# Mutating a nanobody against Cas2

Our target is the CRISPR-associated endoribonuclease Cas2.

Target sequence: MLILVTYDVRTSSIGGTKRLRKVSKICQNYGQRVQNSVFECIVDSAQFTELKYTLEKTIDVQEDSLRFYRLGENHKNKVTHIGTKESIDIEDPLIF

Starting nanobody, numbered sequentially rather than by an antibody scheme: QVQLAETGGGLVQPGGARTLSCAASESLNNFLFVGWYRQAPGKPRELVAEILVIGGTFYGDSLKGRFTISRDNAANTVNLQMNNLAPEDTALYYCNAEGYGGRSDPDYWGQGTQVTVSS

Computed backbone of the complex, before any changes:
């Protein structure tokens, strides 16, 4: 199934830069960066449970936000992309 | 407190190989990342390689292809295989273990093991 993961990590908070790096690397293990804080992850049910658990433990729920969108199996009909197709690989919260 | 112990350092000739091992006082599965950093004299500490608890690996930009990180769950170690070593690989190599983050994020570092590449 295709899962869209979006996140907003407050990098000005204590440990924020480290959390952003960790969230990015967790997502990279399951999918591709399609925007600065957006990943498309192709996973089964067990991998999705693991992804959610790992990300939830990594963020600070007082400072950060995390969203999962289930796009299902026929995701090509649900996504329109305009502009550059190159992935952005960022570990630094100051890179756009 | 978690203790990390590096082994496998020493003197090696150019073109040689060496395996570094990091053992921990508790299960390495308790950490999100376990990996290796290095610091050469007069240079900043840099990432060599790290491995996610769930298996993904990441390498420093200039090191991919010569170095391989792996996890041995039975031995509770994380190992760095280094091949085709050159004088520029001379550094103090540190094991690092990083927690998940959250509001309290303990980082742990070993004492380091010296790798020296000389003719």
């Amino acid at each position: 199934m295709l899962i869209l993961v979006t996140y907003d990590v407050r990098t000005s908070s204590i440990g924020g830069t480290k959390r952003l790096r960790k969230v990015s690397k967790i997502c990279q293990n399951y999918g591709q960066r399609v925007q600065n804080s957006v990943f498309e992850c192709i996973v089964d049910s067990a991998q999705f449970t693991e992804l959610k658990y790992t990300l939830e433990k990594t963020i600070d729920v007082q400072e950060d936000s995390l969203r999962f969108y289930r796009l299902g199996e026929n995701h090509k009909n649900k996504v329109t992309h305009i502009g550059t197709k190159e992935s952005i690989d960022i570990e630094d919260p100051l890179i756009f | 407190q978690v203790q990390l112990a590096e082994t496998g350092g020493g003197l090696v000739q150019p073109g040689g190989a060496r395996t570094l091992s990091c053992a921990a006082s508790e299960s390495l599965n308790n950490f999100l990342f376990v990996g290796w950093y290095r610091q050469a004299p007069g240079k900043p500490r840099e990432l060599v390689a790290e491995i996610l608890v769930i298996g993904g690996t990441f390498y420093g930009d200039s090191l991919k292809g010569r170095f391989t990180i792996s996890r041995d769950n039975a031995a509770n170690t994380v190992n760095l295989q280094m091949n085709n070593l050159a004088p520029e690989d001379t550094a103090l190599y540190y094991c690092n273990a990083e927690g998940y983050g959250g509001r309290s994020d303990p980082d742990y570092w070993g004492q380091g093991t010296q790798v020296t590449v000389s003719s």

Every structure and binding outcome here comes from computation, not measurement.

## Y100L and R103I

We begin in CDR3 with Y100L and R103I, a variant predicted to bind far more weakly. In the parent, Y100 lies against target T54 and K57 and makes a backbone hydrogen bond to T58, while R103 has no consistent partner. The variant yields no reliable pose, so losing the aromatic ring is only a possible cause.

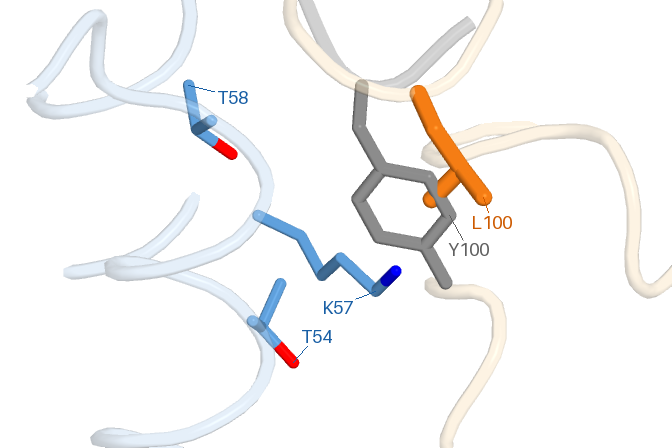
Y100L beside target T54, K57 and T58, with the old side chain gray, the new one orange and target residues blue. The close-ups each come from a single predicted structure, whose polar contacts are dashed; the text follows the consensus of the predictions, so the two can differ.

## G101N and G102D

Replacing two CDR3 glycines, through G101N and G102D, is predicted to be beneficial. Position 102 trades a backbone hydrogen bond with target T58 for salt bridges to K18 and K22, while N101 only brushes target K57 and I59. A carboxylate beside two lysines plausibly outweighs some packing lost by binder E98 and Y100, though the mutations are not separated. This becomes the parent.

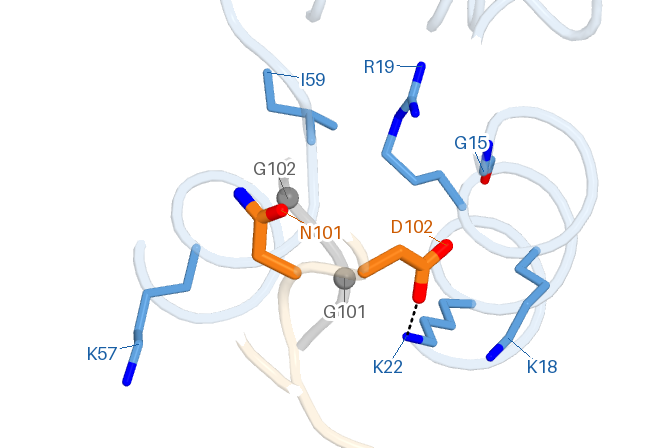
G102D and G101N near target G15, K18, R19, K22, K57 and I59, with the old binder overlaid on the new pose.

## I54F and G56N

In CDR2, I54F with G56N is predicted to destabilize the complex strongly. Position 54 moves from target N29, Y30 and E50 to E50 and Y53. Residue 56 now rests against target N29 but loses its backbone hydrogen bond there. Binder L52 also lets go of target I26, and D102 of K18. Either mutation could drive these losses, and we keep the parent.

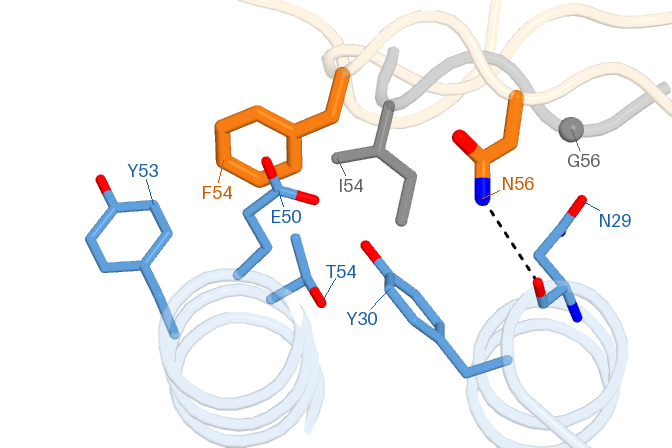
I54F and G56N among target N29, Y30, E50, Y53 and T54.

## L32T and L52K

Much weaker binding is predicted for L32T in CDR1 together with L52K in CDR2, and no dependable pose emerges. Both parent leucines touch target I26, with L32 also reaching K22 and L52 reaching N29. Polar replacements probably suit that hydrophobic contact poorly, especially a lysine facing an already basic helix.

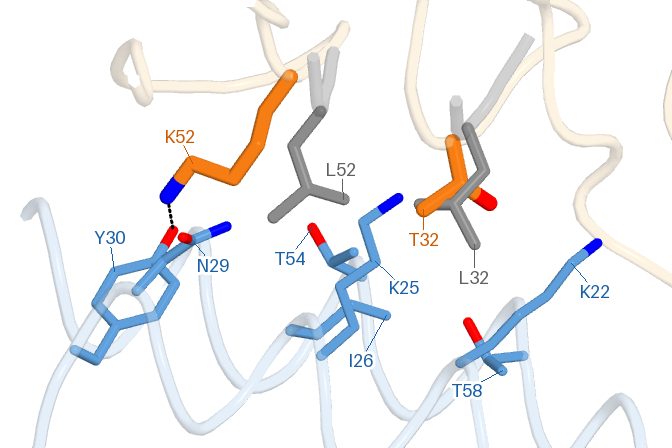
L52K and L32T with target K22, K25, I26, N29, Y30, T54 and T58.

## Y100F and R103S

Back in CDR3, Y100F with R103S is predicted to be deleterious. Phenylalanine keeps the tyrosine's contact with target K57. R103, however, forms a salt bridge to target D60 in the current parent, whereas serine merely grazes I14. Binder D102 also loses its bridge to target K18. The missing charge pairs seem the likelier explanation, although the lost hydroxyl may matter too.

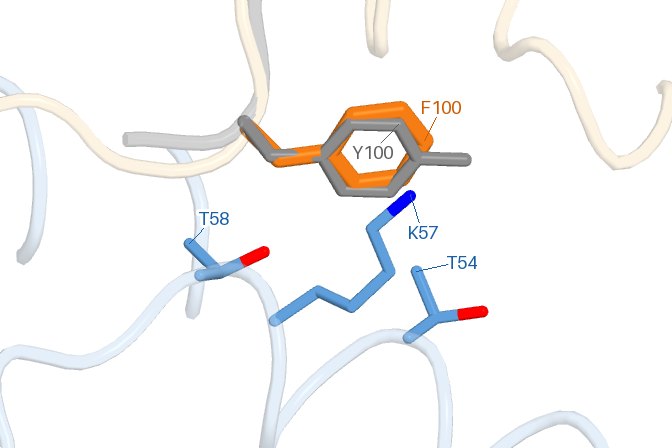
Y100F next to target T54, K57 and T58.

## N29S and I54F

The variant combining N29S in CDR1 with I54F is predicted to bind more tightly. Binder position 29 has no lasting target contact before or after. F54 leaves target N29 and Y30 and settles against E50, Y53 and T54. Binder L32 and Y100 also gain T54, though F58 loses target Q28.

Better packing around T54 may explain the gain. The contrast with I54F plus G56N casts suspicion on G56N, but N29S could be helping indirectly. We carry both mutations forward.

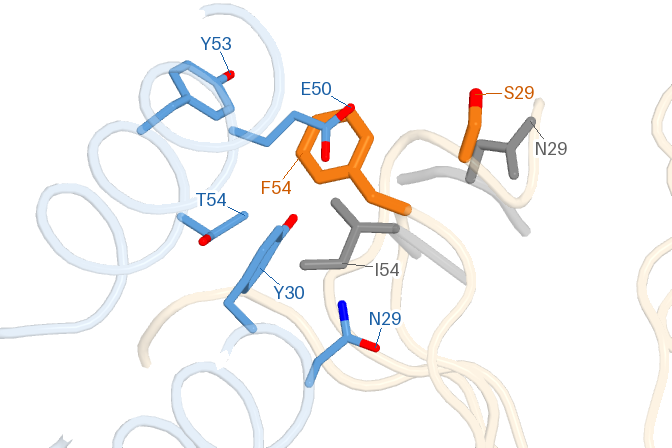
I54F and N29S, shown with target N29, Y30, E50, Y53 and T54.

## L32Q and L52R

With L32Q and L52R, the nanobody is predicted to bind far more weakly, and its placement is uncertain. The parent's L32 covers target K22, I26 and T54, and L52 covers I26 and N29. A second polar pair has now failed here, which suggests that at least one of these positions needs to be hydrophobic.

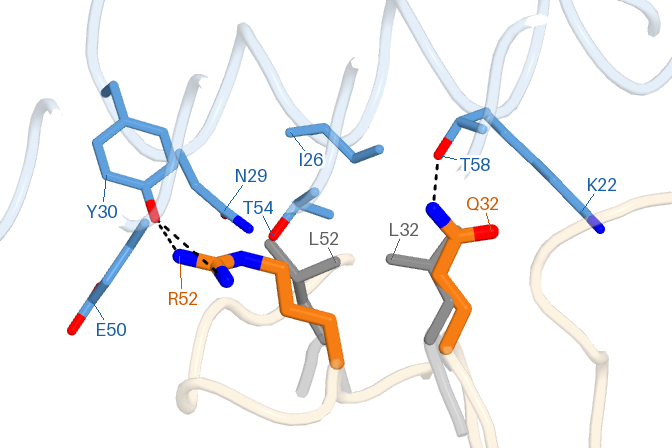
L32Q and L52R near target K22, I26, N29, Y30, E50, T54 and T58.

## L52V and G99L

L52V, paired with G99L in CDR3, is predicted to be strongly deleterious. The shorter valine retains target N29 but no longer reaches I26, while L99 preserves the backbone hydrogen bond to target K22. Binder D105 gains a backbone hydrogen bond to target K18, but L32 and F54 both lose T54. Hydrophobicity alone may be insufficient at 52, though restricting the loop at 99 could also be costly.

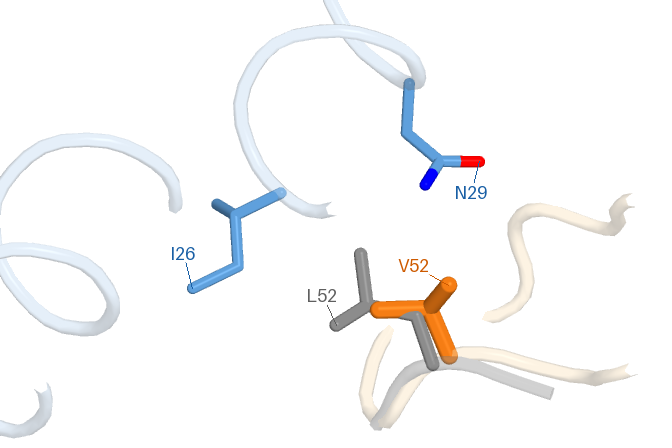
L52V facing target I26 and N29.

## F54I and N101S

Reverting F54I while adding N101S is predicted to weaken binding. Isoleucine returns to target N29, Y30 and E50, giving up Y53 and T54, and binder L32 loses T54 too. Position 101 stays marginal. New contacts from binder F58 to target Q28 and from Y100 to K22 apparently do not compensate. This supports a ring at 54 without isolating its effect.

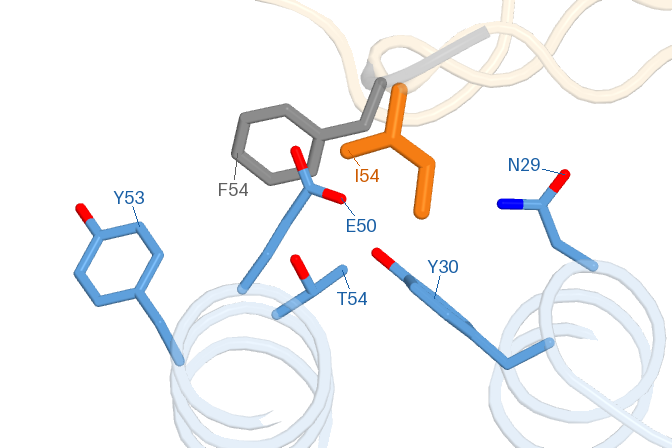
F54I alongside target N29, Y30, E50, Y53 and T54.

## G56W and Y100Q

A large destabilization of the complex is predicted for G56W with Y100Q. In the parent, G56 just skims target N29, and Y100 leans on target T54 and K57. Tryptophan might crowd the CDR2 turn, and glutamine lacks the ring's broad surface. With no trustworthy pose, we cannot distinguish these explanations.

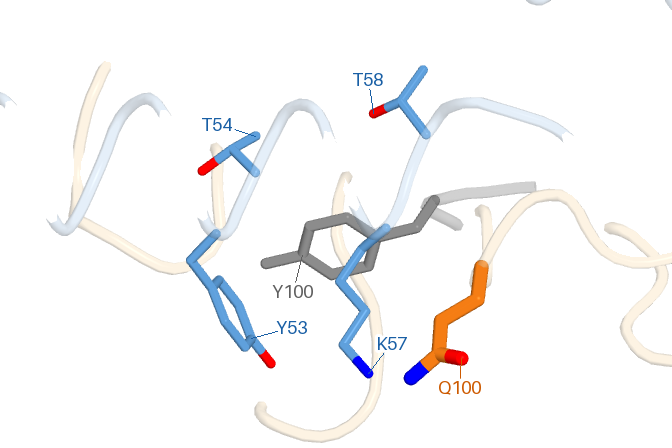
Y100Q with target Y53, T54, K57 and T58.

## V53I and F54P

The neighboring CDR2 mutations V53I and F54P are predicted to make binding much weaker. Position 53 loses its faint contact with target T54, and proline keeps only target E50 of the phenylalanine's partners. Binder L32 loses T54, while F58 shifts from target K25 to N29. Proline covers less surface and constrains the backbone, so it may disturb the whole loop.

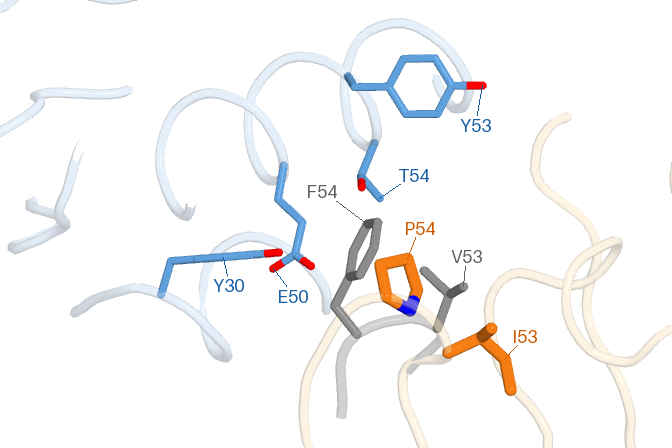
F54P and V53I near target Y30, E50, Y53 and T54.

## G56Q and R103N

Together, G56Q and R103N are predicted to be highly deleterious, and no convincing pose results. One enlarges the glycine beside target N29, and the other removes the charge that pairs with target D60. Both echo earlier setbacks, but either could be responsible.

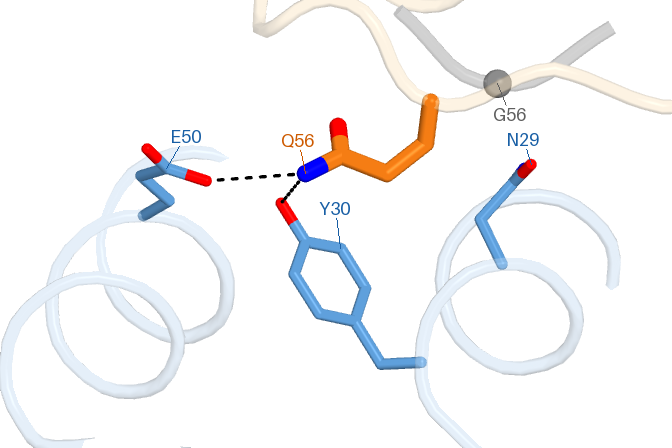
G56Q beside target N29, Y30 and E50.

## L52F and G56A

L52F with G56A is predicted to be neutral. F52 keeps target I26 and N29 and adds Y30 and T54, while alanine, like glycine, hardly meets N29. Binder F33 exchanges target K22 for I26, E98 and D107 gain salt bridges to target K25 and K22 respectively, and F58 loses K25. The contacts do not explain why these additions bring no net benefit. The parent stays.

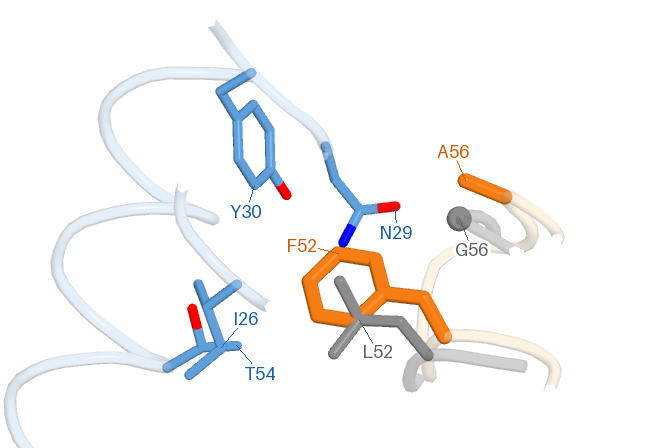
L52F and G56A against target I26, N29, Y30 and T54.

## F58W and N101Y

The variant with F58W in CDR2 and N101Y in CDR3 is predicted to bind much more weakly. Position 58 gives up target K25 for a glancing touch on Q28. Y101 goes from asparagine's marginal contacts to packing against target R19, T58 and D60, with hydrogen bonds to D60 and the K57 backbone. These gains leave the outcome unexplained, though either larger ring might strain the fit.

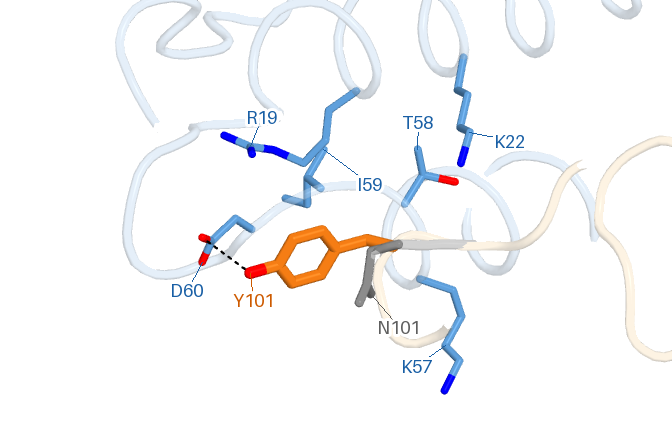
N101Y among target R19, K22, K57, T58, I59 and D60.

## L52F and F58N

Combining L52F with F58N is predicted to stabilize the complex. Again the ring at 52 extends leucine's contacts with target I26 and N29 to Y30 and T54. N58 leaves target K25 and finds no steady partner, while binder E98 gains a salt bridge to K25 and F33 moves from target K22 to I26.

The ring plausibly fills the space between two target helices. Since L52F with G56A is predicted to be neutral, keeping G56 or introducing N58 seems to matter as well. This is the new parent.

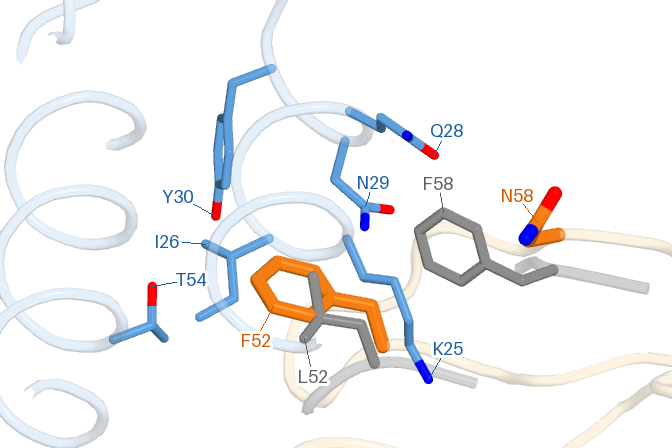
L52F and F58N with target K25, I26, Q28, N29, Y30 and T54.

## F54N and D102E

F54N with D102E is predicted to destabilize the complex substantially. Asparagine swaps packing on target E50, Y53 and T54 for a hydrogen bond to Y30, and binder L32 again loses T54. The longer E102 still lies against target K18, but its salt bridge moves from K22 to K18. Lost aromatic packing is a likely cause, though the shifted charge may contribute. We retain the parent.

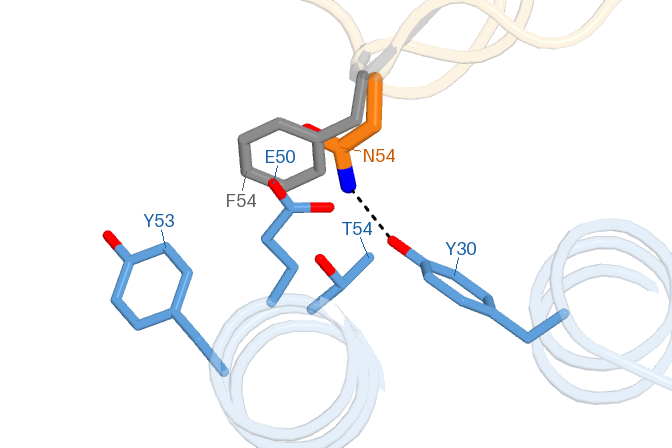
F54N near target Y30, E50, Y53 and T54.

## The resulting nanobody

The best design carries N29S, L52F, I54F, F58N, G101N and G102D. It is predicted to bind far more tightly than the starting nanobody, with a confidently modelled interface.

Final sequence: QVQLAETGGGLVQPGGARTLSCAASESLSNFLFVGWYRQAPGKPRELVAEIFVFGGTNYGDSLKGRFTISRDNAANTVNLQMNNLAPEDTALYYCNAEGYNDRSDPDYWGQGTQVTVSS

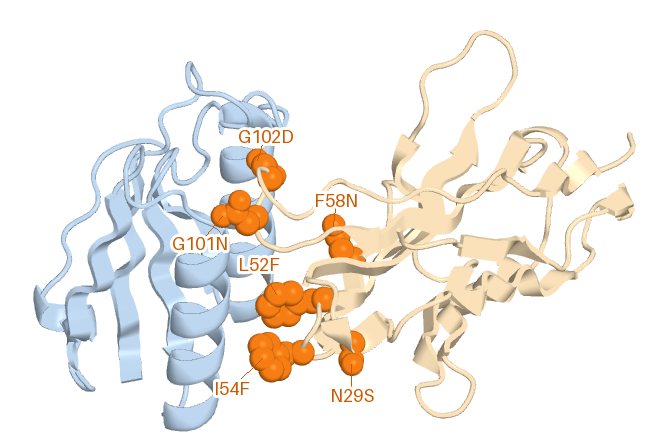
The whole final complex, with the target pale blue, the binder pale orange and side chains that differ from the start as orange spheres.

## What Cas2 wants from a binder

The predictions favor a hydrophobic, largely aromatic center. Binder L32 and F52 span target I26 and T54, F33 covers K25 and I26, F54 meets E50, Y53 and T54, and Y100 rests on T54 and K57.

Around it, they favor complementary charges. Binder E50 pairs with target K25, E98 with R21 and K25, D102 with K22, and D107 with K18, while R103 meets target D60. The backbone of binder G99 adds a hydrogen bond to target K22.

Because mutations come in pairs, the warnings are inferences. The predictions argue against polar residues at binder 32 and 52, smaller side chains at 52 and 54, losing the ring at 100 or the charge at 103, and anything larger than alanine at 56. Additional contacts alone do not ensure tighter predicted binding.